# A minibinder for a bacterial DUF218 domain-containing protein

The binder covered a mixed surface on its target, a bacterial DUF218 domain-containing protein. An exposed β-strand bearing charged and polar side chains ran beside a largely hydrophobic helical patch. The 77-residue binder laid its fourth strand along the target's strand and its helix across the patch. All structures and binding outcomes here were computed, not measured.

Target sequence: MFCGPHETNEWSPRYHRVDHAIAIARETRSPLVIVGDAFDGRDVEHFAMRAASRGTRAIGAFDPGSRTLTDVRGALRLIGSTAEFDVVADILVVTDDWHAPRCLAMLFGERRVLLPDREIRFHDRSTDAGPRPPAWVKEGELRGIADYHAGRAYRPFGPPFGKPHHPTESASSSF

Starting binder: MKKVLKEVRKKVGDLDVKVKIIKDLDPEAEPQFSAEIFIVPDSVPNFIVHVTAETEKEAYNRGIKKLKINKAFIKSQ

The two are predicted to dock like this:
């Protein structure tokens, strides 16, 4: 699961992804990997505690970088470095439905570099329903995908999904 | 508890796909229908699409659309 915004947005409610991921993890009897870096990993811990309170084993992947690409890399590195996951052939990808194409594009590309000998199927288990994102969020998704395929550095632009509504800069800067 | 209602082989552009239409037998499940869509042959790395919907037709249509979108953005070798 990719964390998403620290604060609730109309198009990405704070618990929408994690509650969906918990439901899938319980249905499939799978562990939940939670990836993100907001508030020094506090969102990762917070969502992991929410999963544990609902009987779902959760594993946090902290990768300082505040970008989808670094989250993808963090997830793949955790999978590659955790002996329990050596036999994993199927990864259930949980994010918002509008974000899944970028996550999948990066997962496919980064797997070739980080896990070249691993044969993996990625399941798009993104959320099925939710508020439609604003046009600039969708444009950011398309630009992020195009930049990734072109080998350009991942660029923030505003307002990105996952950006807090009010300043938390001193507390959140390390994620 | 879920039941596979049908499996259909289709061509979607140049892709050969298998679609499973699934009903959740829990009377409280909403939505009750889902589609699971595979690219054939199942060579790894690969991706699988899952969607839920209120009808079989909606699940099928949304699933095919989601497959097309995801495929368009994944570079193949």
């Amino acid at each position: 699961m990719f964390c998403g915004p620290h604060e609730t947005n109309e198009w990405s409610p704070r618990y929408h992804r994690v509650d969906h991921a918990i439901a899938i993890a319980r249905e499939t009897r799978s562990p939940l990997v939670i990836v993100g870096d907001a508030f020094d990993g506090r969102d990762v811990e917070h969502f992991a505690m929410r999963a544990a309170s609902r009987g779902t084993r959760a594993i946090g992947a902290f990768d300082p970088g505040s970008r989808t690409l670094t989250d993808v890399r963090g997830a793949l590195r955790l999978i590659g470095s955790t002996a329990e996951f050596d036999v994993v052939a199927d990864i259930l990808v949980v994010t918002d439905d509008w974000h899944a194409p970028r996550c999948l594009a990066m997962l496919f590309g980064e797997r070739r570099v980080l896990l070249p000998d691993r044969e993996i199927r990625f399941h798009d288990r993104s959320t099925d329903a939710g508020p439609r994102p604003p046009a600039w969020v969708k444009e950011g998704e398309l630009r992020g995908i195009a930049d990734y395929h072109a080998g350009r550095a991942y660029r923030p632009f505003g307002p990105p999904f996952g950006k807090p509504h009010h300043p938390t800069e001193s507390a959140s800067s390390s994620f | 508890m879920k039941k596979v209602l049908k499996e259909v082989r289709k061509k979607v552009g140049d892709l050969d796909v298998k679609v499973k239409i699934i009903k959740d037998l829990d009377p409280e499940a909403e939505p009750q229908f889902s589609a699971e869509i595979f690219i054939v042959p199942d060579s790894v790395p690969n991706f699988i699409v899952h969607v839920t919907a209120e009808t079989e037709k909606e699940a099928y249509n949304r699933g095919i659309k989601k497959l097309k979108i995801n495929k368009a953005f994944i570079k193949s070798q």

Residues numbered above 77 belong to the target, and the rest to the binder unless stated otherwise. Each mutant was made from the baseline, the best design up to that point, and compared with it.

## The loop and fourth strand

The predicted effect of Asn46Leu + Lys65Arg was weaker binding. Asn46, in the loop before the fourth strand, had made backbone hydrogen bonds to target Ile120 and Phe122, while Lys65 had no steady contact. The mutant could not be placed reliably on the target, leaving the cause open.

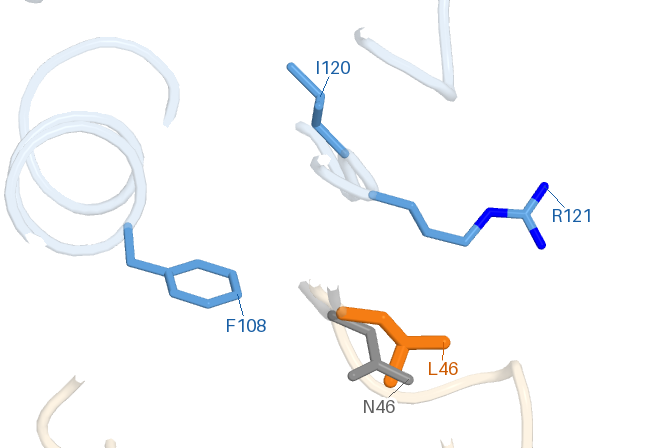
Asn46Leu near target Phe108, Ile120 and Arg121, with the old side chain gray, the new one orange and target residues blue. The close-ups each come from a single predicted structure, whose polar contacts are dashed; the text follows the consensus of the predictions, so the two can differ.

The Ala29Val + Asn46Leu + Lys57Glu mutant was expected to bind less tightly than the baseline. Positions 29 and 57 stayed off the interface. Leu46 only grazed the target, without the earlier backbone bonds, and Val44 lost its packing against Glu119 and Arg121, suggesting a loosened loop.

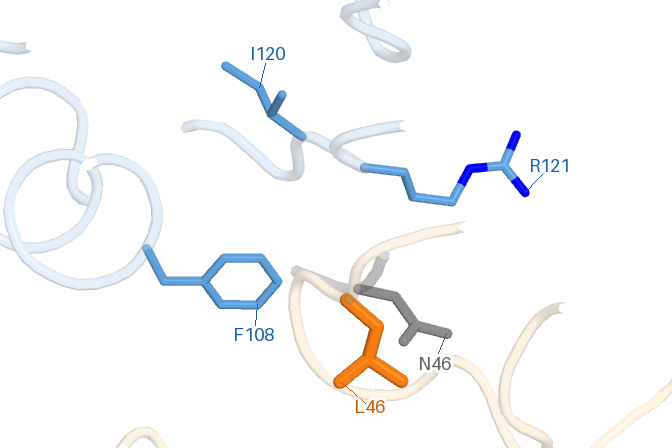
Asn46Leu beside target Phe108, Ile120 and Arg121.

All told, Phe47Tyr + Ile48Leu + His50Tyr was predicted to bind far more weakly. Phe47 had rested against target Phe108, while Ile48 and His50 had paired with the target's strand and touched His123. No dependable binding mode emerged, so the loss could not be traced to one mutation.

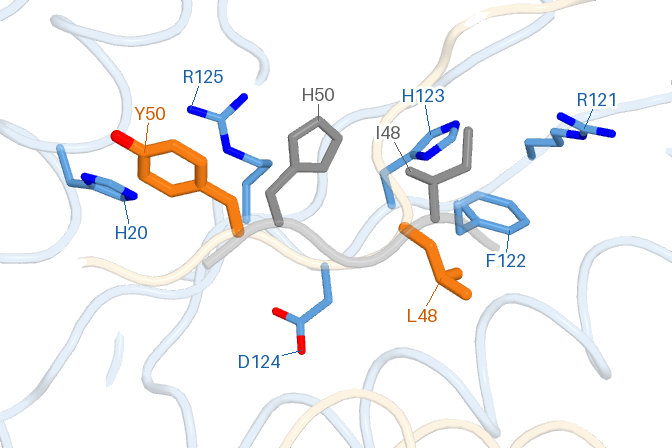
Ile48Leu and His50Tyr along target Arg121 to Arg125.

Here Asn46Phe + Phe47Trp sharply lowered predicted binding. The model found no convincing arrangement for the complex. Larger aromatic side chains may have crowded the spot where the binder met Phe108 and began its strand pairing.

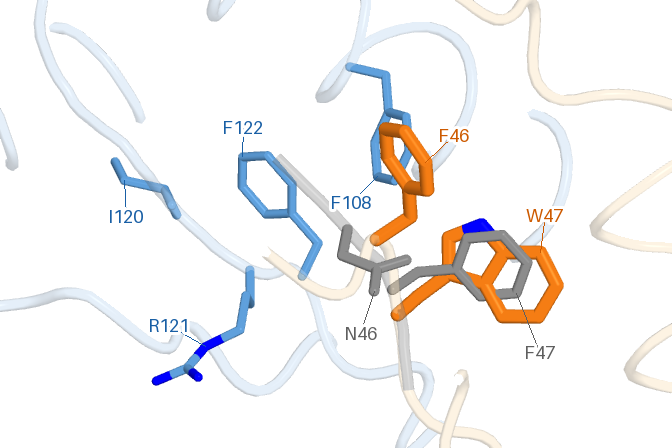
Asn46Phe and Phe47Trp near target Phe108, Ile120, Arg121 and Phe122.

Set against the baseline, Asn46Leu + Ile48Thr was inferior in computed binding. Thr48 kept the backbone pairing and added a hydrogen bond to His123, but no longer packed against Arg121. Leu46 lost the bond to Ile120, and Val44 and Pro45 also shed contacts, so the loop's losses may have outweighed the new bond.

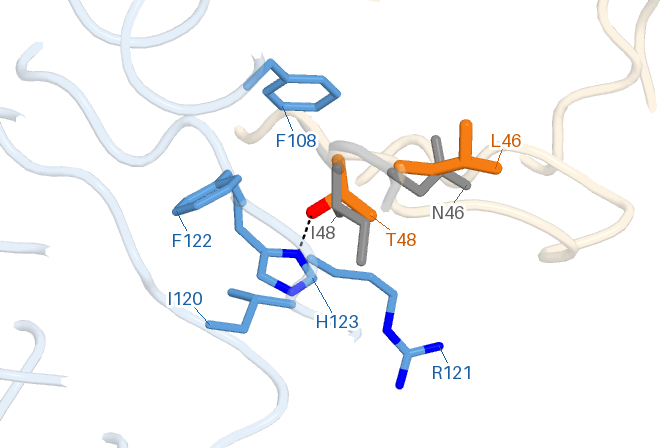
Ile48Thr and Asn46Leu with target Phe108 and Ile120 to His123.

The predicted effect of Ile48Ser + His50Tyr was stronger binding. Where isoleucine had packed against Arg121 and His123, serine hydrogen-bonded to His123 and Arg125. Tyr50 gave up histidine's contacts with His123 but kept the backbone bond to Asp124 and the packing on Arg125, which gained a salt bridge from binder Glu36. A small hydroxyl side chain plausibly suited this polar face, though neither mutation was tested alone. This mutant became the baseline.

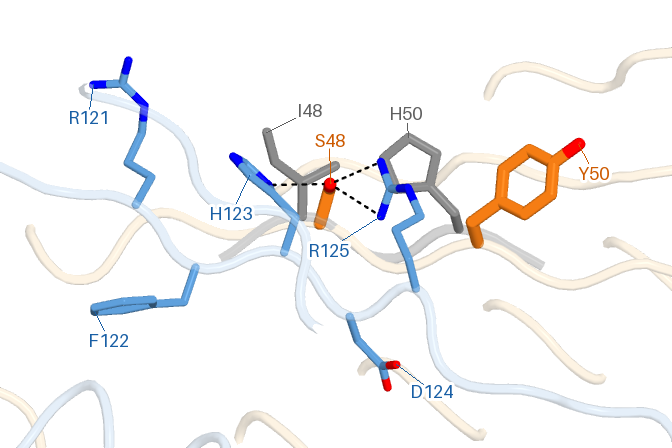
Ile48Ser and His50Tyr along target Arg121 to Arg125.

## The helix and its neighboring strand

The Lys66Tyr + Ile69Lys mutant was expected to bind much less tightly than the baseline. Lys66 had formed a salt bridge with target Asp124 and a hydrogen bond to Ser126, and Ile69 had lain against Pro101. The mutant's placement was uncertain, but a bulky ring at a polar site and a charge at a hydrophobic one were both plausible liabilities.

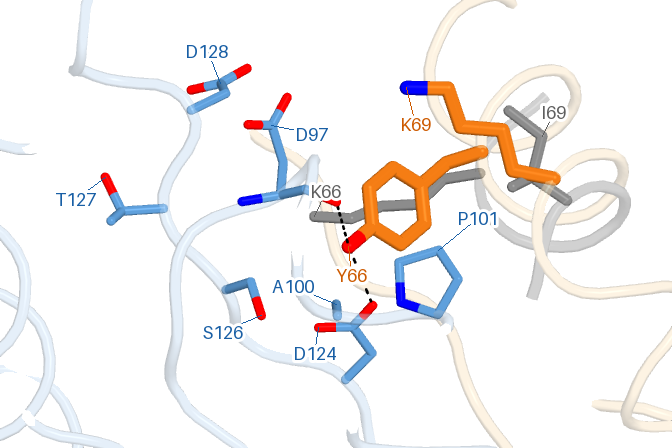
Lys66Tyr and Ile69Lys near target Asp97, Pro101, Asp124 and Ser126.

Overall, Phe47Ser + Ser48Glu + Ile69Val bound far more weakly in the prediction. It shrank the hydrophobic side chains facing Phe108 and Pro101 and put a longer, charged one in place of the serine at His123. With no trustworthy model of the complex, these effects could not be separated.

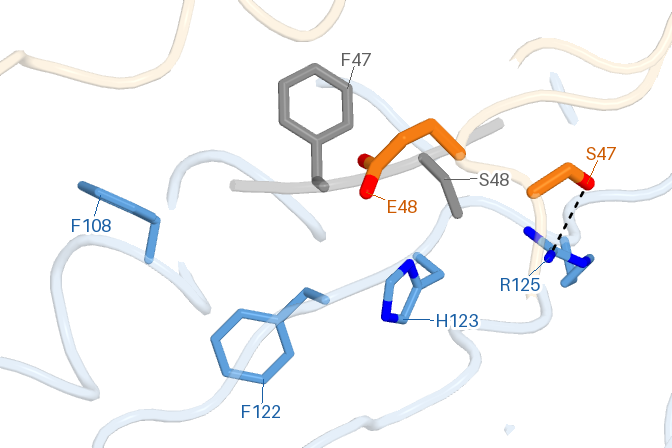
Ser48Glu and Phe47Ser near target Phe108, Phe122, His123 and Arg125.

Here Asn70Tyr + Lys75Met reduced modelled binding. Tyr70 spread over Ala100, Pro101, Leu104 and Asp124 but lacked asparagine's hydrogen bond to Asp124, and Met75 lost lysine's contact with His149. The bonds from Tyr50 to Asp124 and Lys66 to Ser126 also disappeared. Extra packing and a new salt bridge from Arg62 to Asp128 apparently did not compensate.

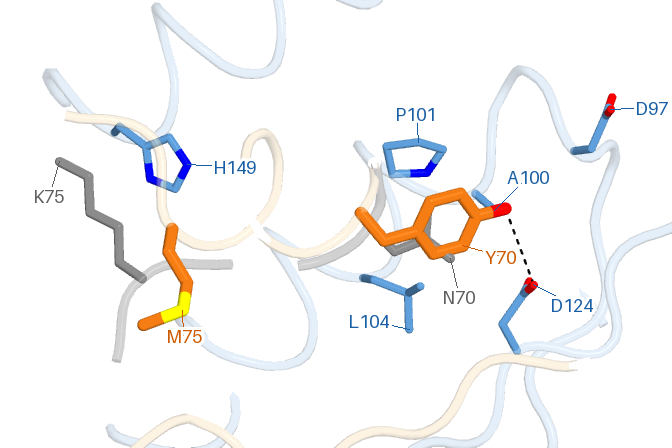
Asn70Tyr and Lys75Met with target Ala100, Pro101, Leu104, Asp124 and His149.

Compared with the baseline, Pro45Val + Ser48Tyr + Val49Met was markedly inferior in predicted binding. Pro45 had touched Phe108, Ser48 had bonded to His123 and Arg125, and Val49 had packed against Asp124. No reliable complex was obtained, perhaps because larger side chains interfered with the close approach of the strands.

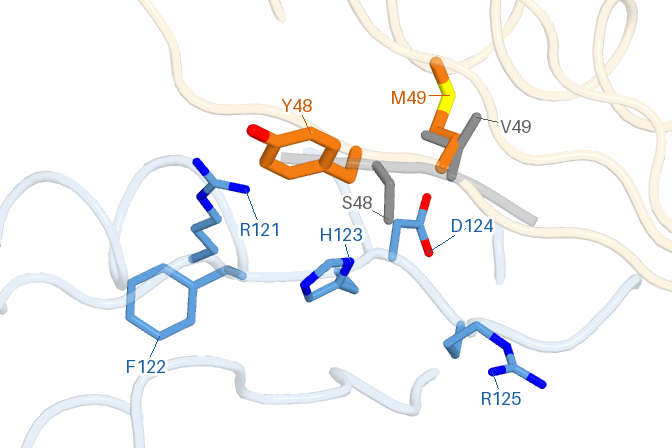
Ser48Tyr and Val49Met along target Arg121 to Arg125.

The computed effect of Lys66Leu + Phe73Tyr was much weaker binding. Leucine could not replace Lys66's polar bonds to Asp124 and Ser126, and tyrosine added a hydroxyl to a ring that had sat among Pro101, Leu142 and Ile145. Either could have mattered, as the mutant's position on the target was unresolved.

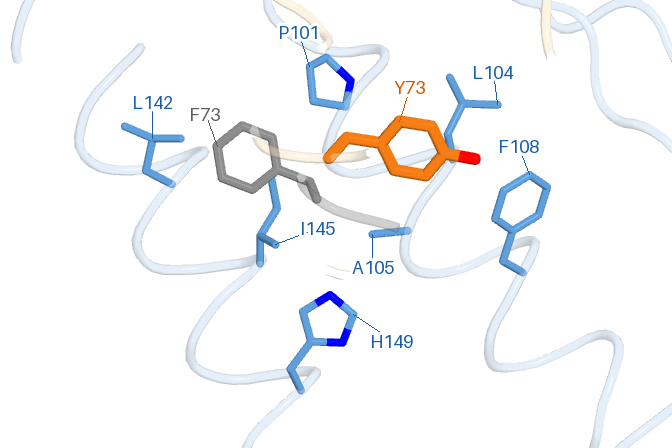
Phe73Tyr among target Pro101, Leu104, Phe108, Leu142 and Ile145.

The Thr52Tyr + Lys75Arg mutant was expected to bind less tightly than the baseline. Tyr52 lost threonine's hydrogen bonds to Asp128 and instead touched the target's His20. Arg75 stayed against His149 and added a backbone hydrogen bond to Arg112, so position 52 seemed the likelier source of the loss.

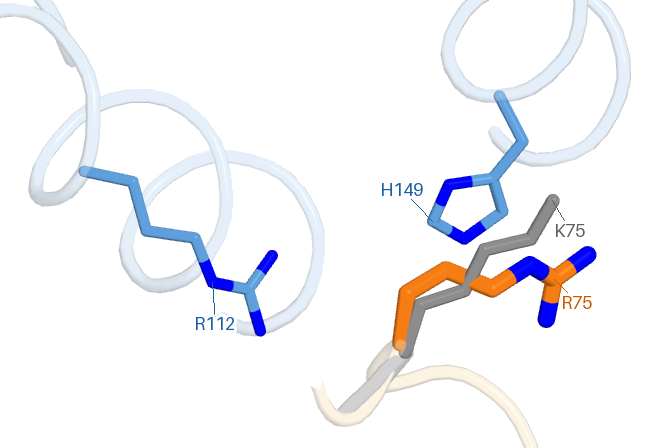
Lys75Arg beside target Arg112 and His149.

## The helix face and flanking contacts

Taken together, Gln32Glu + Lys65Arg + Lys66Gln was predicted to bind far more strongly. Position 32 stayed off the interface. Arg65 formed a salt bridge with target Asp97, despite lying near the like-charged Arg132. Gln66 traded lysine's salt bridge and its bond to Ser126 for hydrogen bonds to Asp124 and the backbone of Asp97, linking the target's strand and helix.

The binder also shifted, bringing Val44 and Asn46 onto Phe108 and Phe47 onto Leu104, while Glu36 lost its salt bridge. The gain may have come from both the polar network and this new seating, and no mutation was isolated. This mutant became the baseline.

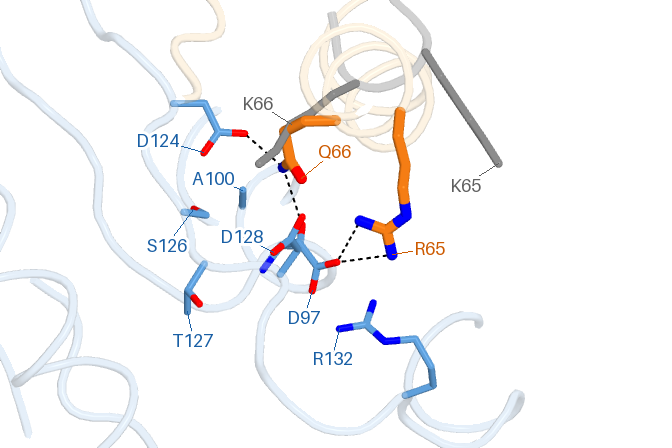
Lys66Gln and Lys65Arg near target Asp97, Asp124, Ser126 and Arg132.

Here Asn46Leu + Ile64Met kept predicted binding about steady. Leu46 retained the backbone bond to Phe122 and packed against Glu119 and Arg121, but lost asparagine's hydrogen bond to Glu119 and its contacts with Phe108 and Ile120. Position 64 had no steady contact. The losses seemed tolerable in this combination, but the baseline was retained.

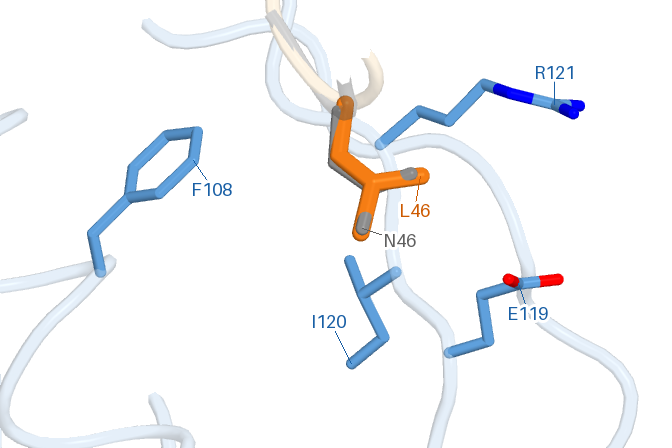
Asn46Leu with target Phe108, Glu119, Ile120 and Arg121.

Set against the baseline, Asp24Asn + Asn46Leu was far inferior in computed binding. Position 24 made no steady contact, and Leu46 kept only its backbone bond to Phe122. The binder moved, pulling Val44 off Phe108 and Phe47 off Leu104, although Glu36 and Ser48 regained bonds to Arg125. The contacts did not explain why the same leucine fared so differently with this partner mutation.

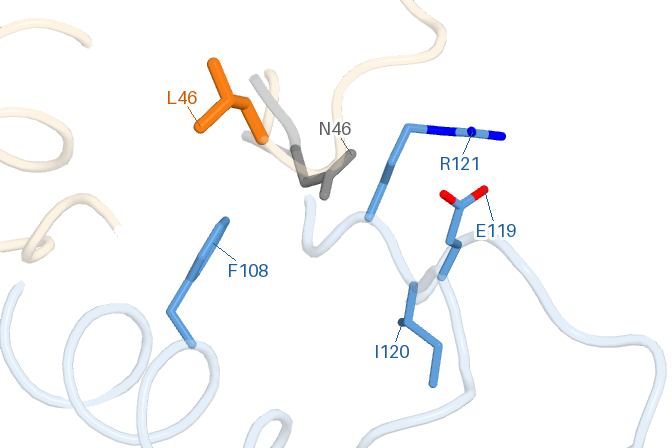
Asn46Leu near target Phe108 and Glu119 to Arg121.

The predicted effect of Glu36Tyr + Arg65Met was much weaker binding. Glu36 had only brushed His123, whereas Arg65 had paired with Asp97, and neither replacement held a steady contact. The binder shifted, with Phe73 meeting Leu142 and Ile145 while Val44 and Asn46 left Phe108. The salt bridge may have helped to hold the earlier seating.

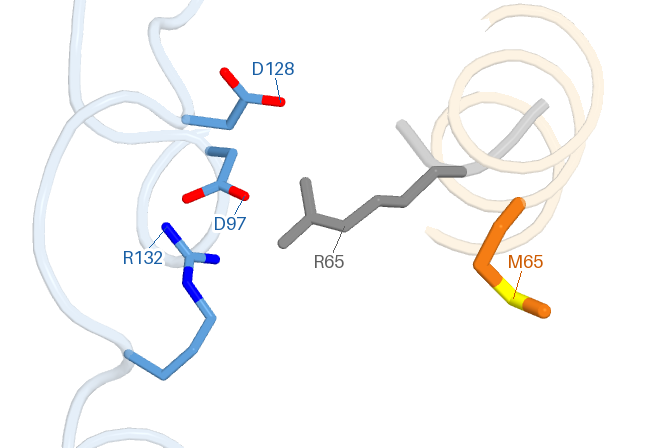
Arg65Met near target Asp97, Asp128 and Arg132.

The Glu36Leu + Ile69Val + Phe73Tyr mutant was expected to bind far less tightly than the baseline. Leu36 merely skimmed Arg125, and the shorter Val69 kept Pro101 but lost Asp97. Tyr73 retained Leu104 and Phe108 but lost Pro101 and Ala105, as might happen when a hydroxyl meets a nonpolar surface. Again the binder shifted and its loop left Phe108.

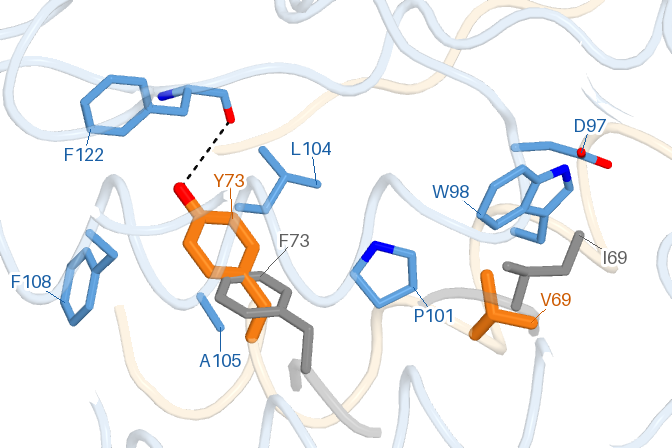
Phe73Tyr and Ile69Val with target Asp97, Pro101, Leu104, Ala105 and Phe108.

All told, Lys71Arg + Ala72Pro was predicted to bind more strongly. Position 71 had no steady contact before or after. Ala72 had only grazed target Leu142 and Ile145, whereas Pro72 packed against Leu142. Proline usually disrupts helices, but near this helix's end its ring may have offered a useful hydrophobic contact, though it was not tested alone. Both mutations were kept.

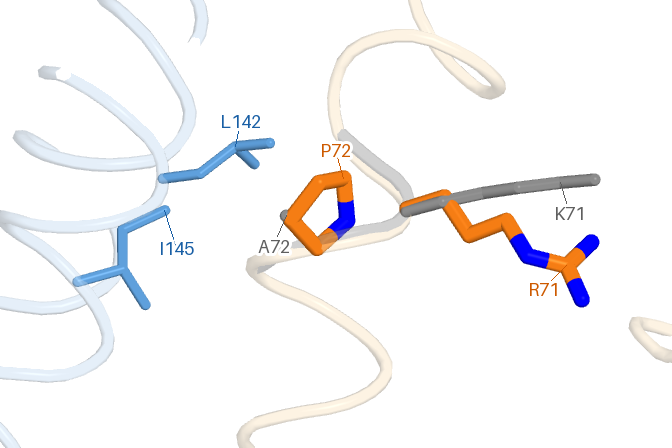
Ala72Pro and Lys71Arg near target Leu142 and Ile145.

## The resulting interface

The best design carried Gln32Glu + Ile48Ser + His50Tyr + Lys65Arg + Lys66Gln + Lys71Arg + Ala72Pro. It was predicted to bind far better than the starting binder, with a confidently modelled interface.

Final binder: MKKVLKEVRKKVGDLDVKVKIIKDLDPEAEPEFSAEIFIVPDSVPNFSVYVTAETEKEAYNRGIRQLKINRPFIKSQ

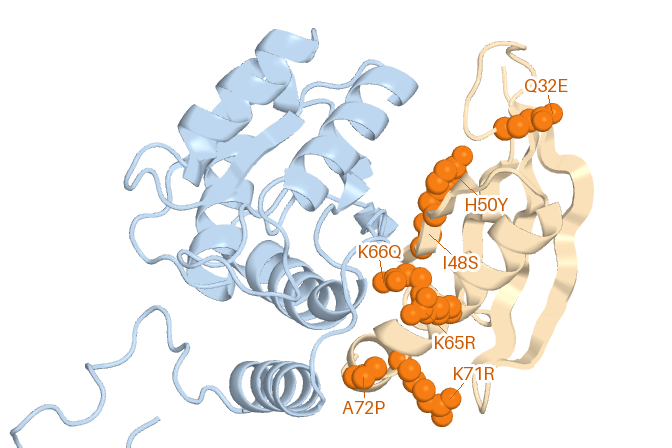
The whole final complex, with the target pale blue, the binder pale orange and side chains that differ from the start as orange spheres.

## What the target wants from a binder

The predictions favored backbone pairing from binder positions 46, 48 and 50 to target Phe122 and Asp124. The preferred side chains were asparagine at 46, a small serine at 48 bonding to His123, and tyrosine at 50 against Arg125. Leucine at 46 never came with a predicted gain.

On the helical patch, they favored hydrophobic side chains: Val44 and Phe47 at Phe108, Ile69 at Pro101, Pro72 at Leu142, and Phe73 across Pro101, Leu104, Ala105 and Phe108. The acidic residues called for polar partners, with Gln66 linking Asp97 and Asp124, Asn70 bonding to Asp124, and Arg62 pairing with Asp128. Arg65 was also part of the favored combination, although its salt bridge to Asp97 was absent from the final model.

The predictions disfavored replacing Phe47 or Ile69, long or bulky side chains at 48, leucine or tyrosine at 66, and tyrosine at 52, 70 or 73. Every mutant carried several mutations, so these preferences were inferred from combinations.